Substitutions in a minibinder against a DUF2958 protein

The site on this DUF2958 domain-containing protein from Pseudomonadota poses a mixed chemical problem. Its strands carry aromatic and aliphatic side chains right beside acidic ones, so a binder has to cover greasy surface while accommodating charges that are costly to strip of water. The starting design is a helical minibinder of 70 residues.

Target sequence: MTTLLNDTLRAQLRANSLFAAENHRFDPPPVVKLFTPNAGATWLLSELDAEDIAFGLCDLGMGFPELGFVSLAELEAFRGHWGLPIERDLHFIADKPLSAYAREAHLAGRIVA

Starting binder: SEDEFDAYARSKIEHFRYLLEEMPEEAQLNFHQVRAKKRLGITDLTDDEQVERLVAAIRERRDSQVSLLQ

Structure prediction before any mutation:
């Protein structure tokens, strides 16, 4: 079983959560994109706290993308159809802040990344 | 630890309260707490009881999100 996040990504996500706690106007670009290969779900995550609760844009493939929280442990444990795990998009490079992705996703009914 | 999450969630409610009050309506509709606010009839984010209900809804969504894919 491979982990969804390497140490570099975890450090960036953690640093973002610490900075956000002290700076309520902080609006970073998402750090990582995770997805289900066969279920239509996508996550763009920007923060991860000390208990591995992530914050980001969450799209379950149901037409209601939303900013919210998700447990990293639950993401790592998920197995979909044919036992497929959630995967990390290795080609993802954020080009705008998380709020901009959220705004575009609302208009489209899905994450566009 | 529930106390730590509640503080985290309250911090995000305050962050997005600012954005909701200063942002176009279309941007406001993408936020998790906005949809929970509408569902729960929450109209006043300075009311501690209403914020407590919003935090509970956010926690419930956190805990159920991945299971909805199954």
């Amino acid at each position: 079983m491979t982990t969804l996040l390497n140490d570099t990504l975890r450090a960036q996500l953690r640093a973002n959560s610490l900075f956000a706690a002290e700076n309520h106007r902080f609006d970073p670009p998402p750090v990582v994109k995770l997805f289900t290969p066969n279920a239509g779900a996508t996550w763009l995550l920007s923060e991860l706290d000390a208990e591995d609760i992530a914050f980001g844009l969450c799209d379950l493939g149901m037409g209601f993308p939303e900013l919210g929280f998700v447990s990293l442990a639950e993401l790592e444990a998920f197995r979909g159809h044919w036992g497929l795990p959630i995967e990390r998009d290795l080609h993802f490079i954020a080009d705008k802040p998380l709020s901009a992705y959220a705004r575009e996703a609302h208009l489209a009914g899905r994450i566009v990344a | 630890s529930e106390d730590e999450f509640d503080a985290y969630a309250r911090s995000k409610i305050e962050h997005f309260r600012y954005l909701l009050e200063e942002m176009p309506e279309e941007a406001q509709l993408n936020f998790h707490q906005v949809r929970a606010k509408k569902r729960l009839g929450i109209t006043d984010l300075t009311d501690d009881e209403q914020v407590e209900r919003l935090v509970a809804a956010i926690r419930e969504r956190r805990d159920s999100q991945v299971s909805l894919l199954q």

Every binding outcome here is computed from the interface of a predicted structure, and neither is measured.

Mutant 1. F5->Q in binder helix 1 comes with Q70->R at the C terminus. F5 rests on target I53 and F69, and Q70 lies against target F78. Predicted affinity for this variant goes down sharply. No reliable bound arrangement emerges. Losing the phenyl ring from a hydrophobic patch is a plausible cause, though the two substitutions are not separated.

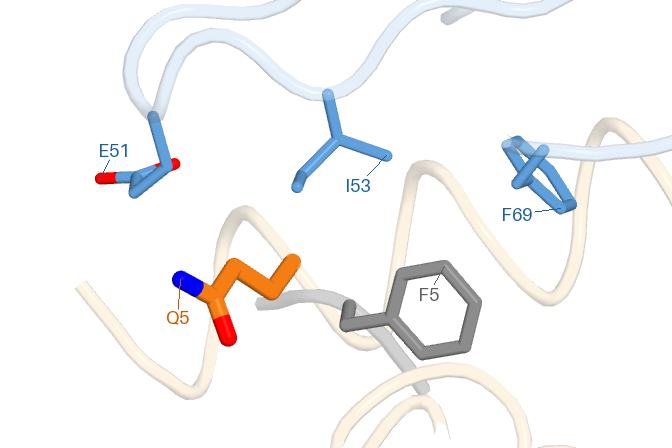
F5->Q near target E51, I53 and F69, with the old side chain gray, the new one orange and target residues blue. Dashes in these pictures mark polar contacts in a single prediction; the discussion ignores those that don't recur across predictions.

Mutant 2. F5->E alone replaces the ring covering target I53 and F69 with a carboxylate. The binder bearing it is predicted to underperform the running best by a wide margin. E5 sits near the like charge of target E51, the binder shifts, and its R61 loses a salt bridge to target E66. Lost packing and added repulsion probably both contribute.

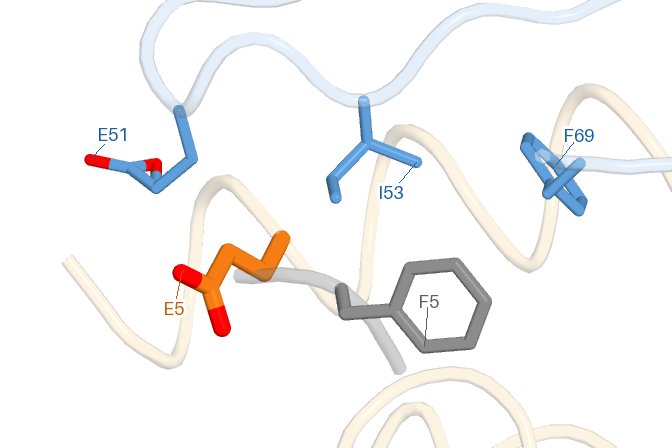
F5->E with target E51, I53 and F69.

Mutant 3. H32->R in helix 3 is paired with R61->E in helix 4. H32 leans on target L67, while R61 forms a salt bridge with target E66. When both are applied, binding should weaken greatly. R32 picks up E66 and a backbone hydrogen bond to L67, but E61 finds no lasting partner. The new ion pair may fail to offset a charge reversal near an acidic target residue.

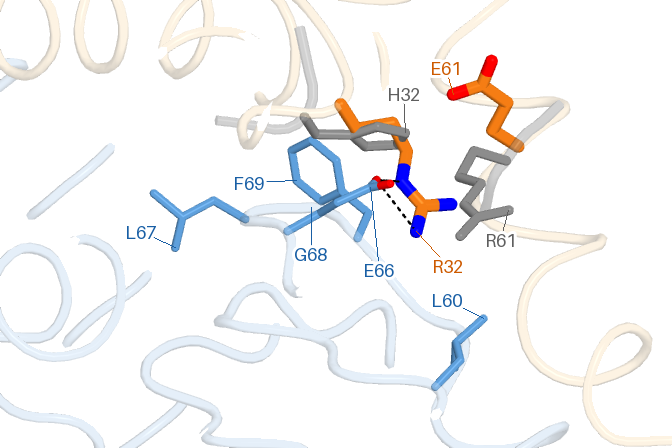
H32->R and R61->E with target L60, E66, L67 and F69.

Mutant 4. Y8->R changes a helix 1 tyrosine that hydrogen-bonds to target E47 and lies against target D49 and F69. Against the running best, it likely wins on binding. R8 keeps that packing, forms salt bridges with both E47 and D49, and hydrogen-bonds to the backbone of target I53. A long cationic side chain seems well matched to these neighboring acids. Y8->R is carried forward.

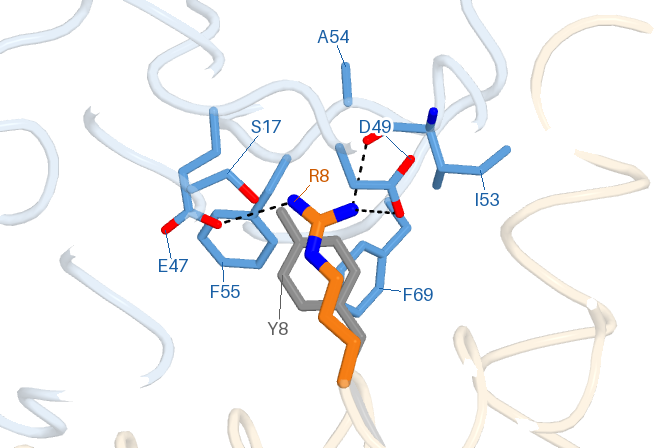
Y8->R among target E47, D49, I53 and F69.

Mutant 5. Q65->V alters a helix 4 glutamine that hydrogen-bonds to target W43 and the F69 backbone while nestling against target C58, L60 and V70. In the model, it renders the binder far less sticky toward the target. The mutant cannot be placed with confidence. Valine is shorter and has no amide, so it presumably forfeits both reach and hydrogen bonding.

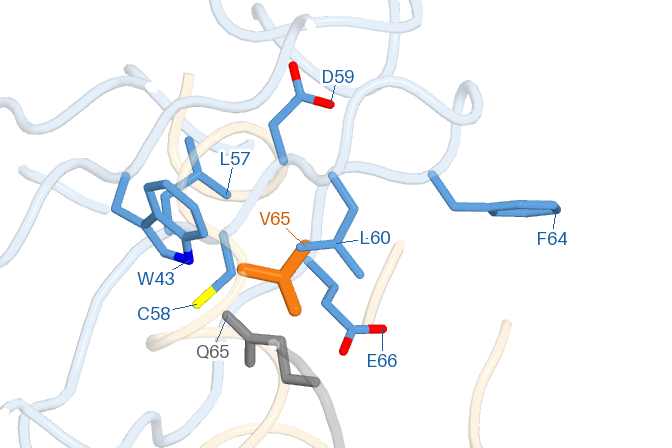
Q65->V, laid onto the earlier design's pose, near target W43, C58 and L60.

Mutant 6. N30->V, in a binder loop, accompanies Q65->Y. N30 hydrogen-bonds to target H106 and, backbone to backbone, to target L67; Q65 bridges target W43 and F69. Given these substitutions, computed binding drops steeply. The resulting pose is too uncertain to read. Tyrosine may fit poorly where the amide sits, but N30->V could share the blame.

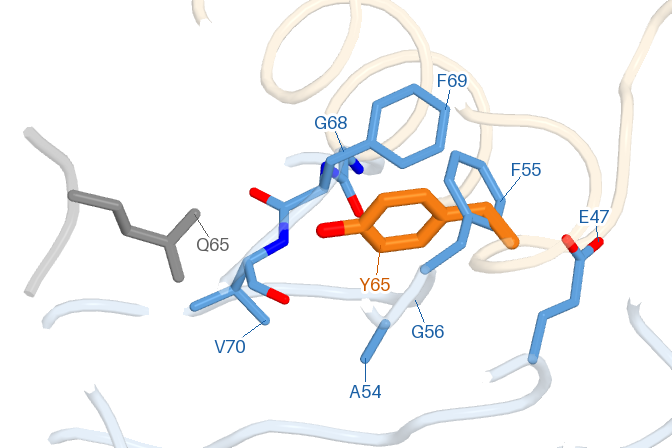
Q65->Y, laid onto the earlier design's pose, near target F55, F69 and V70.

Mutant 7. F5->Y and K12->R both lie in helix 1. F5 covers target I53 and F69, and K12 pairs with target E47 while stretching across target F55 and F69. Predicted affinity for the double variant goes far down. No dependable pose is available to explain it. Although both substitutions are conservative, the added hydroxyl or the broader guanidinium may be hard to accommodate.

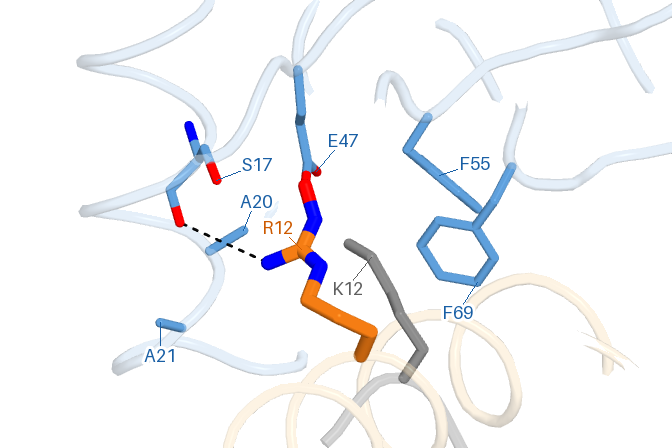
K12->R beside target E47, F55 and F69.

Mutant 8. L69->Q replaces a helix 4 leucine seated among target A41, W43, L60 and F78. The binder bearing it is expected to fall well short of the running best. Q69 only grazes L60. A polar amide is probably a poor exchange for leucine in this nonpolar hollow.

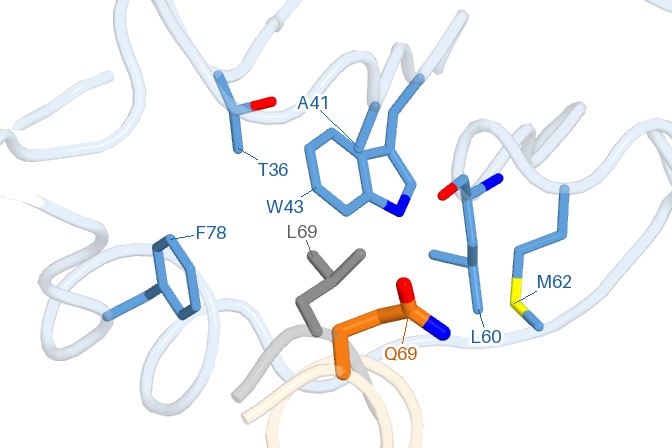
L69->Q with target A41, W43, L60 and F78.

Mutant 9. R8->Y restores the starting tyrosine, alongside H15->R in the same helix. R8 pairs with target E47 and D49; H15 lies against target H24 and R25 and hydrogen-bonds to that loop's backbone. With both applied, the hold on the target should weaken severely. The model settles on no trustworthy pose. Giving up the R8 salt bridges likely hurts, and binder R15 might also repel target R25.

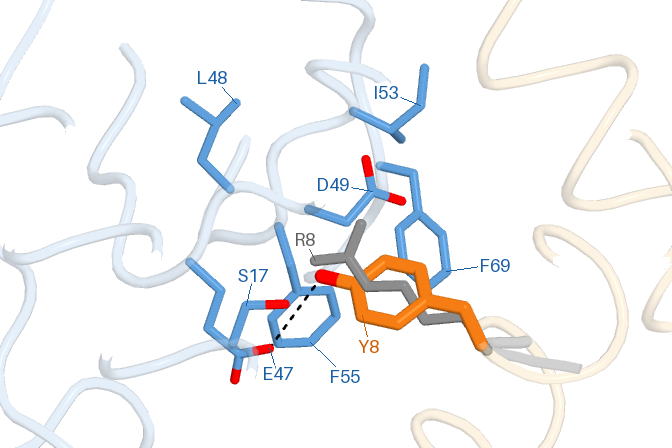
R8->Y near target E47, D49, I53 and F69.

Mutant 10. R35->H in helix 3 joins L69->Y. R35 only brushes target E66, whereas L69 occupies the hollow lined by target A41, W43, L60 and F78. Against the running best, the pair likely loses on binding. H35 makes no stable contact, and Y69 lies on target L60 and M62, leaving W43 and F78. The ring may be too bulky for the leucine's seat, though its effect is not isolated.

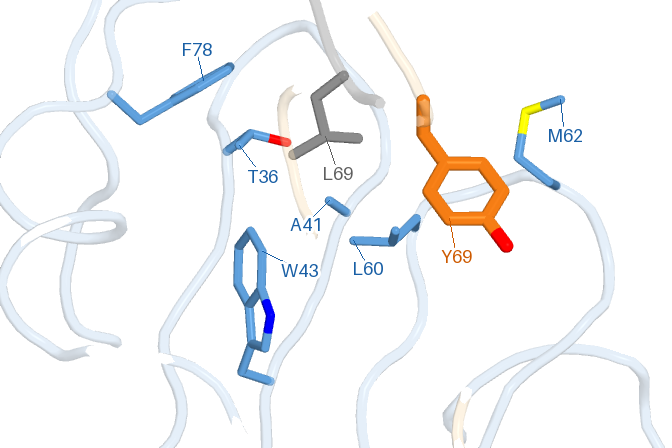
L69->Y with target W43, L60, M62 and F78.

Mutant 11. S11->G and E14->A trim two helix 1 side chains. S11 just reaches target A20, and E14 has no regular partner. Together they render the modelled binder much stickier toward the target. G11 and A14 each skim target H24, and binder L29 gains packing against target R103, while binder F16 loses its contacts with target F55 and L67. These changes do not explain so large a gain. Both substitutions are carried forward.

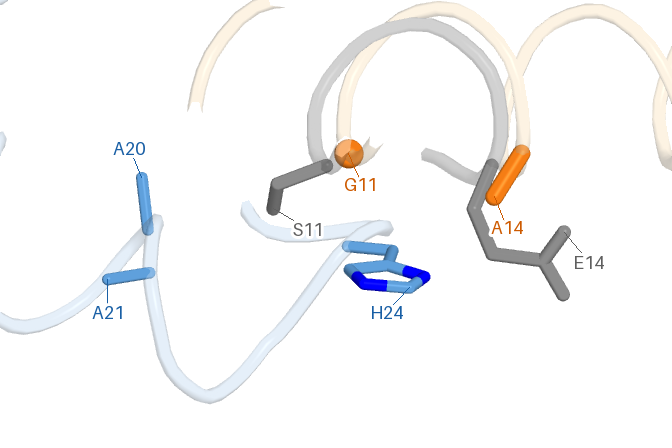
S11->G and E14->A opposite target A20, A21 and H24.

Mutant 12. N30->Y and F31->G sit where a binder loop enters helix 3. N30 now has only a glancing contact with target L67, and F31 rests against target F64 and E66. Given the pair, predicted binding rises. Y30 covers target F55 and L67, G31 scarcely meets E66, and binder L29 adds packing and a backbone hydrogen bond to L67. Moving the aromatic ring along by one position may let this segment settle against the target strand. Both join the running best.

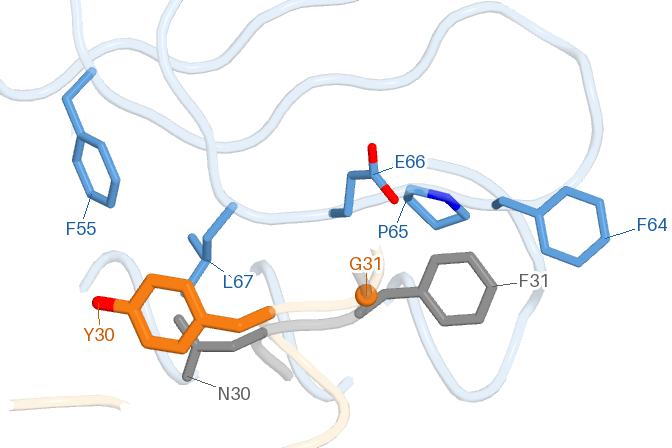
N30->Y and F31->G with target F55, F64, E66 and L67.

Mutant 13. I58->V and V66->I shorten one helix 4 side chain and lengthen another. I58 touches target F69, and V66 meets target E74, L75 and F78. Predicted affinity for this variant stays about the same. V58 still reaches F69, and I66 adds target W43 and V70. Either both sites tolerate a methylene more or less, or small effects cancel. Neither is kept.

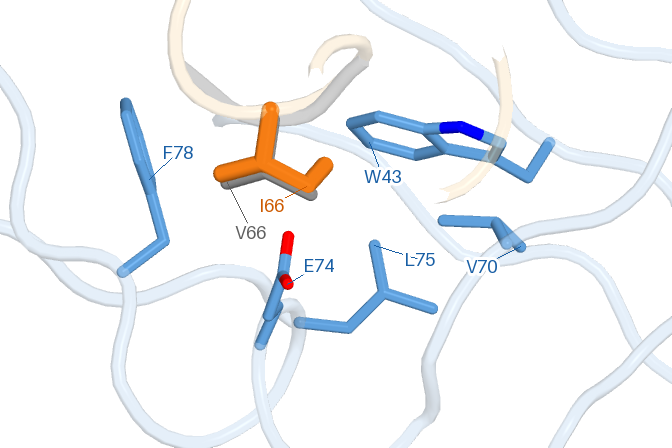
V66->I among target W43, V70, E74, L75 and F78.

Mutant 14. Q65->V is now made in the current running best, where the glutamine still bonds to target W43 and the F69 backbone and contacts target C58, L60 and V70. The binder bearing it is predicted to underperform heavily. V65 retains only L60, and the pose shifts, costing distant binder Y18 its hydrogen bond to target R25. This suggests that Q65 helps position the whole binder.

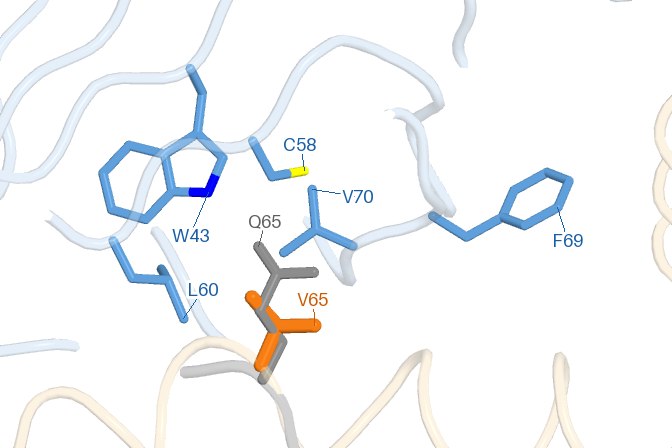
Q65->V with target W43, C58, L60, F69 and V70.

Mutant 15. S1->F at the N terminus comes with L29->F in helix 2. The S1 backbone hydrogen-bonds to target E51, and L29 contacts target L67, A102, R103 and H106. When both are applied, binding should persist essentially unchanged. F1 has no settled contact, while F29 keeps the leucine's partners and its backbone bond to L67. That surface apparently accepts either hydrophobic side chain. The running best stands.

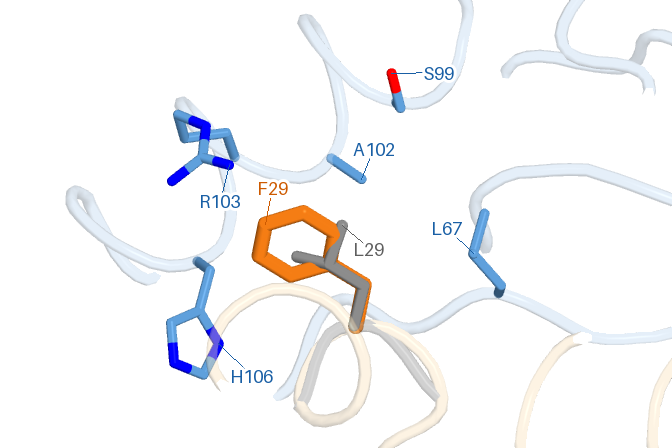
L29->F against target L67, A102, R103 and H106.

Mutant 16. A9->G in helix 1 and I58->G in helix 4 remove side chains that meet target F69, A9 lightly and I58 more fully. Against the running best, the pair likely loses badly on binding. Neither glycine holds a contact, the binder moves, and its F5 leaves target I53. Thinner packing around F69 and more flexible helices are both reasonable explanations.

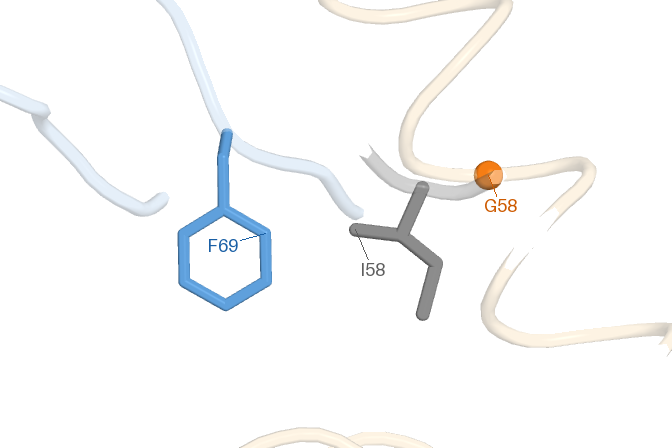
I58->G next to target F69.

Mutant 17. G11->Q and Q70->W enlarge two lightly engaged binder residues: G11 skims target H24, and Q70 brushes target F78 and R79. In the model, they leave the binder about as sticky as before. Q11 hydrogen-bonds to the backbone of target A20 and A21, and W70 lies on F78. The added contacts bring no evident gain, and glycine seems dispensable at position 11. Neither substitution is retained.

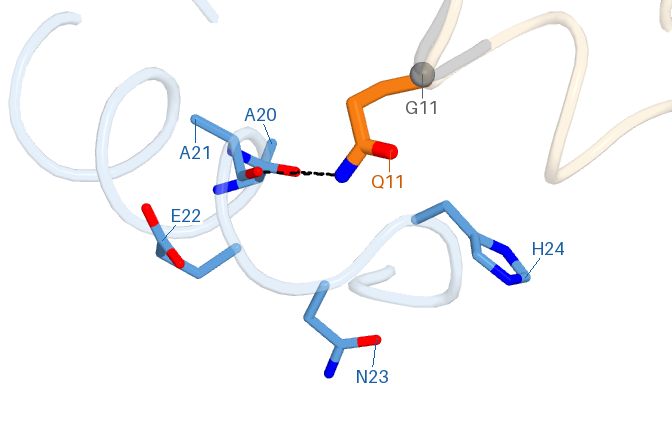
G11->Q beside target A20, A21 and H24.

Mutant 18. H32->Y changes a helix 3 residue that now hydrogen-bonds to target E66 through its own backbone. Given this substitution, computed binding stays level. Y32 makes the same bond, which probably depends little on which ring is attached. The running best is unchanged.

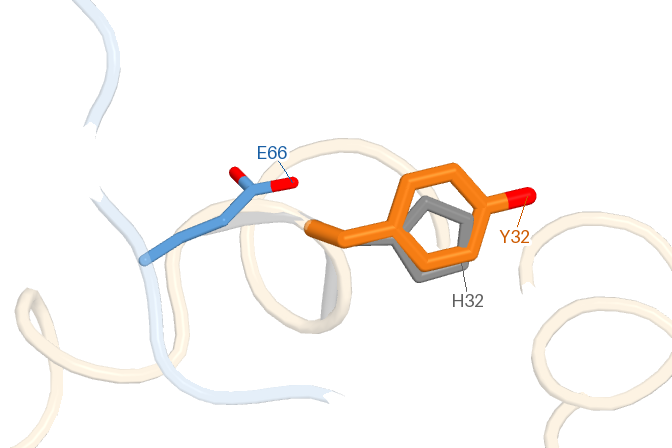
H32->Y near target E66.

The best design overall is mutant 12, which carries Y8->R, S11->G, E14->A, N30->Y and F31->G. Its interface is modelled with confidence, and its predicted binding is far better than that of the start.

Final binder: SEDEFDARARGKIAHFRYLLEEMPEEAQLYGHQVRAKKRLGITDLTDDEQVERLVAAIRERRDSQVSLLQ

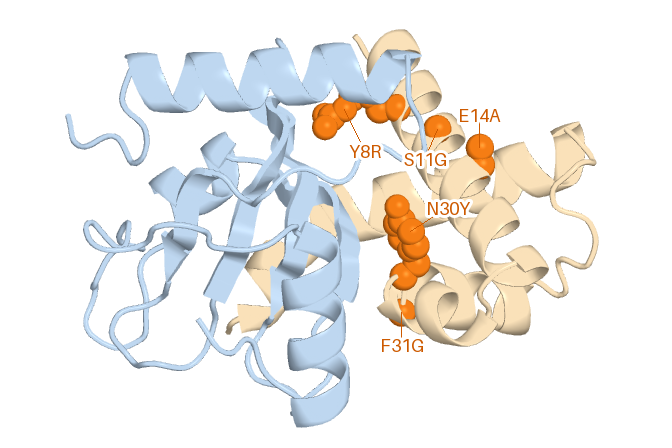
The final complex, with the target pale blue, the binder pale orange and side chains that differ from the start as orange spheres.

The predictions favor a binder that surrounds target F69 with nonpolar packing and meets the nearby acids with positive charge. On the binder, that means phenylalanine at 5, a branched aliphatic residue at 58, arginine at 8 for target E47 and D49, and retention of K12 and R61 opposite target E47 and E66. Near target W43, they favor glutamine at binder position 65 for its hydrogen bonds and leucine at 69 for its fit. Single substitutions support the choices at 5, 8, 65 and 69; the rest come from paired changes.

The models also favor Y30 with G31, and G11 with A14, each as a pair, while binder positions 1, 11, 29, 66 and 70 show some latitude, as does 32 for tyrosine. They disfavor an acid at binder position 5, valine at 65 and a polar amide at 69, and, with less certainty about the individual cause, an acid at 61, tyrosine at 65 or 69, and glycines facing target F69.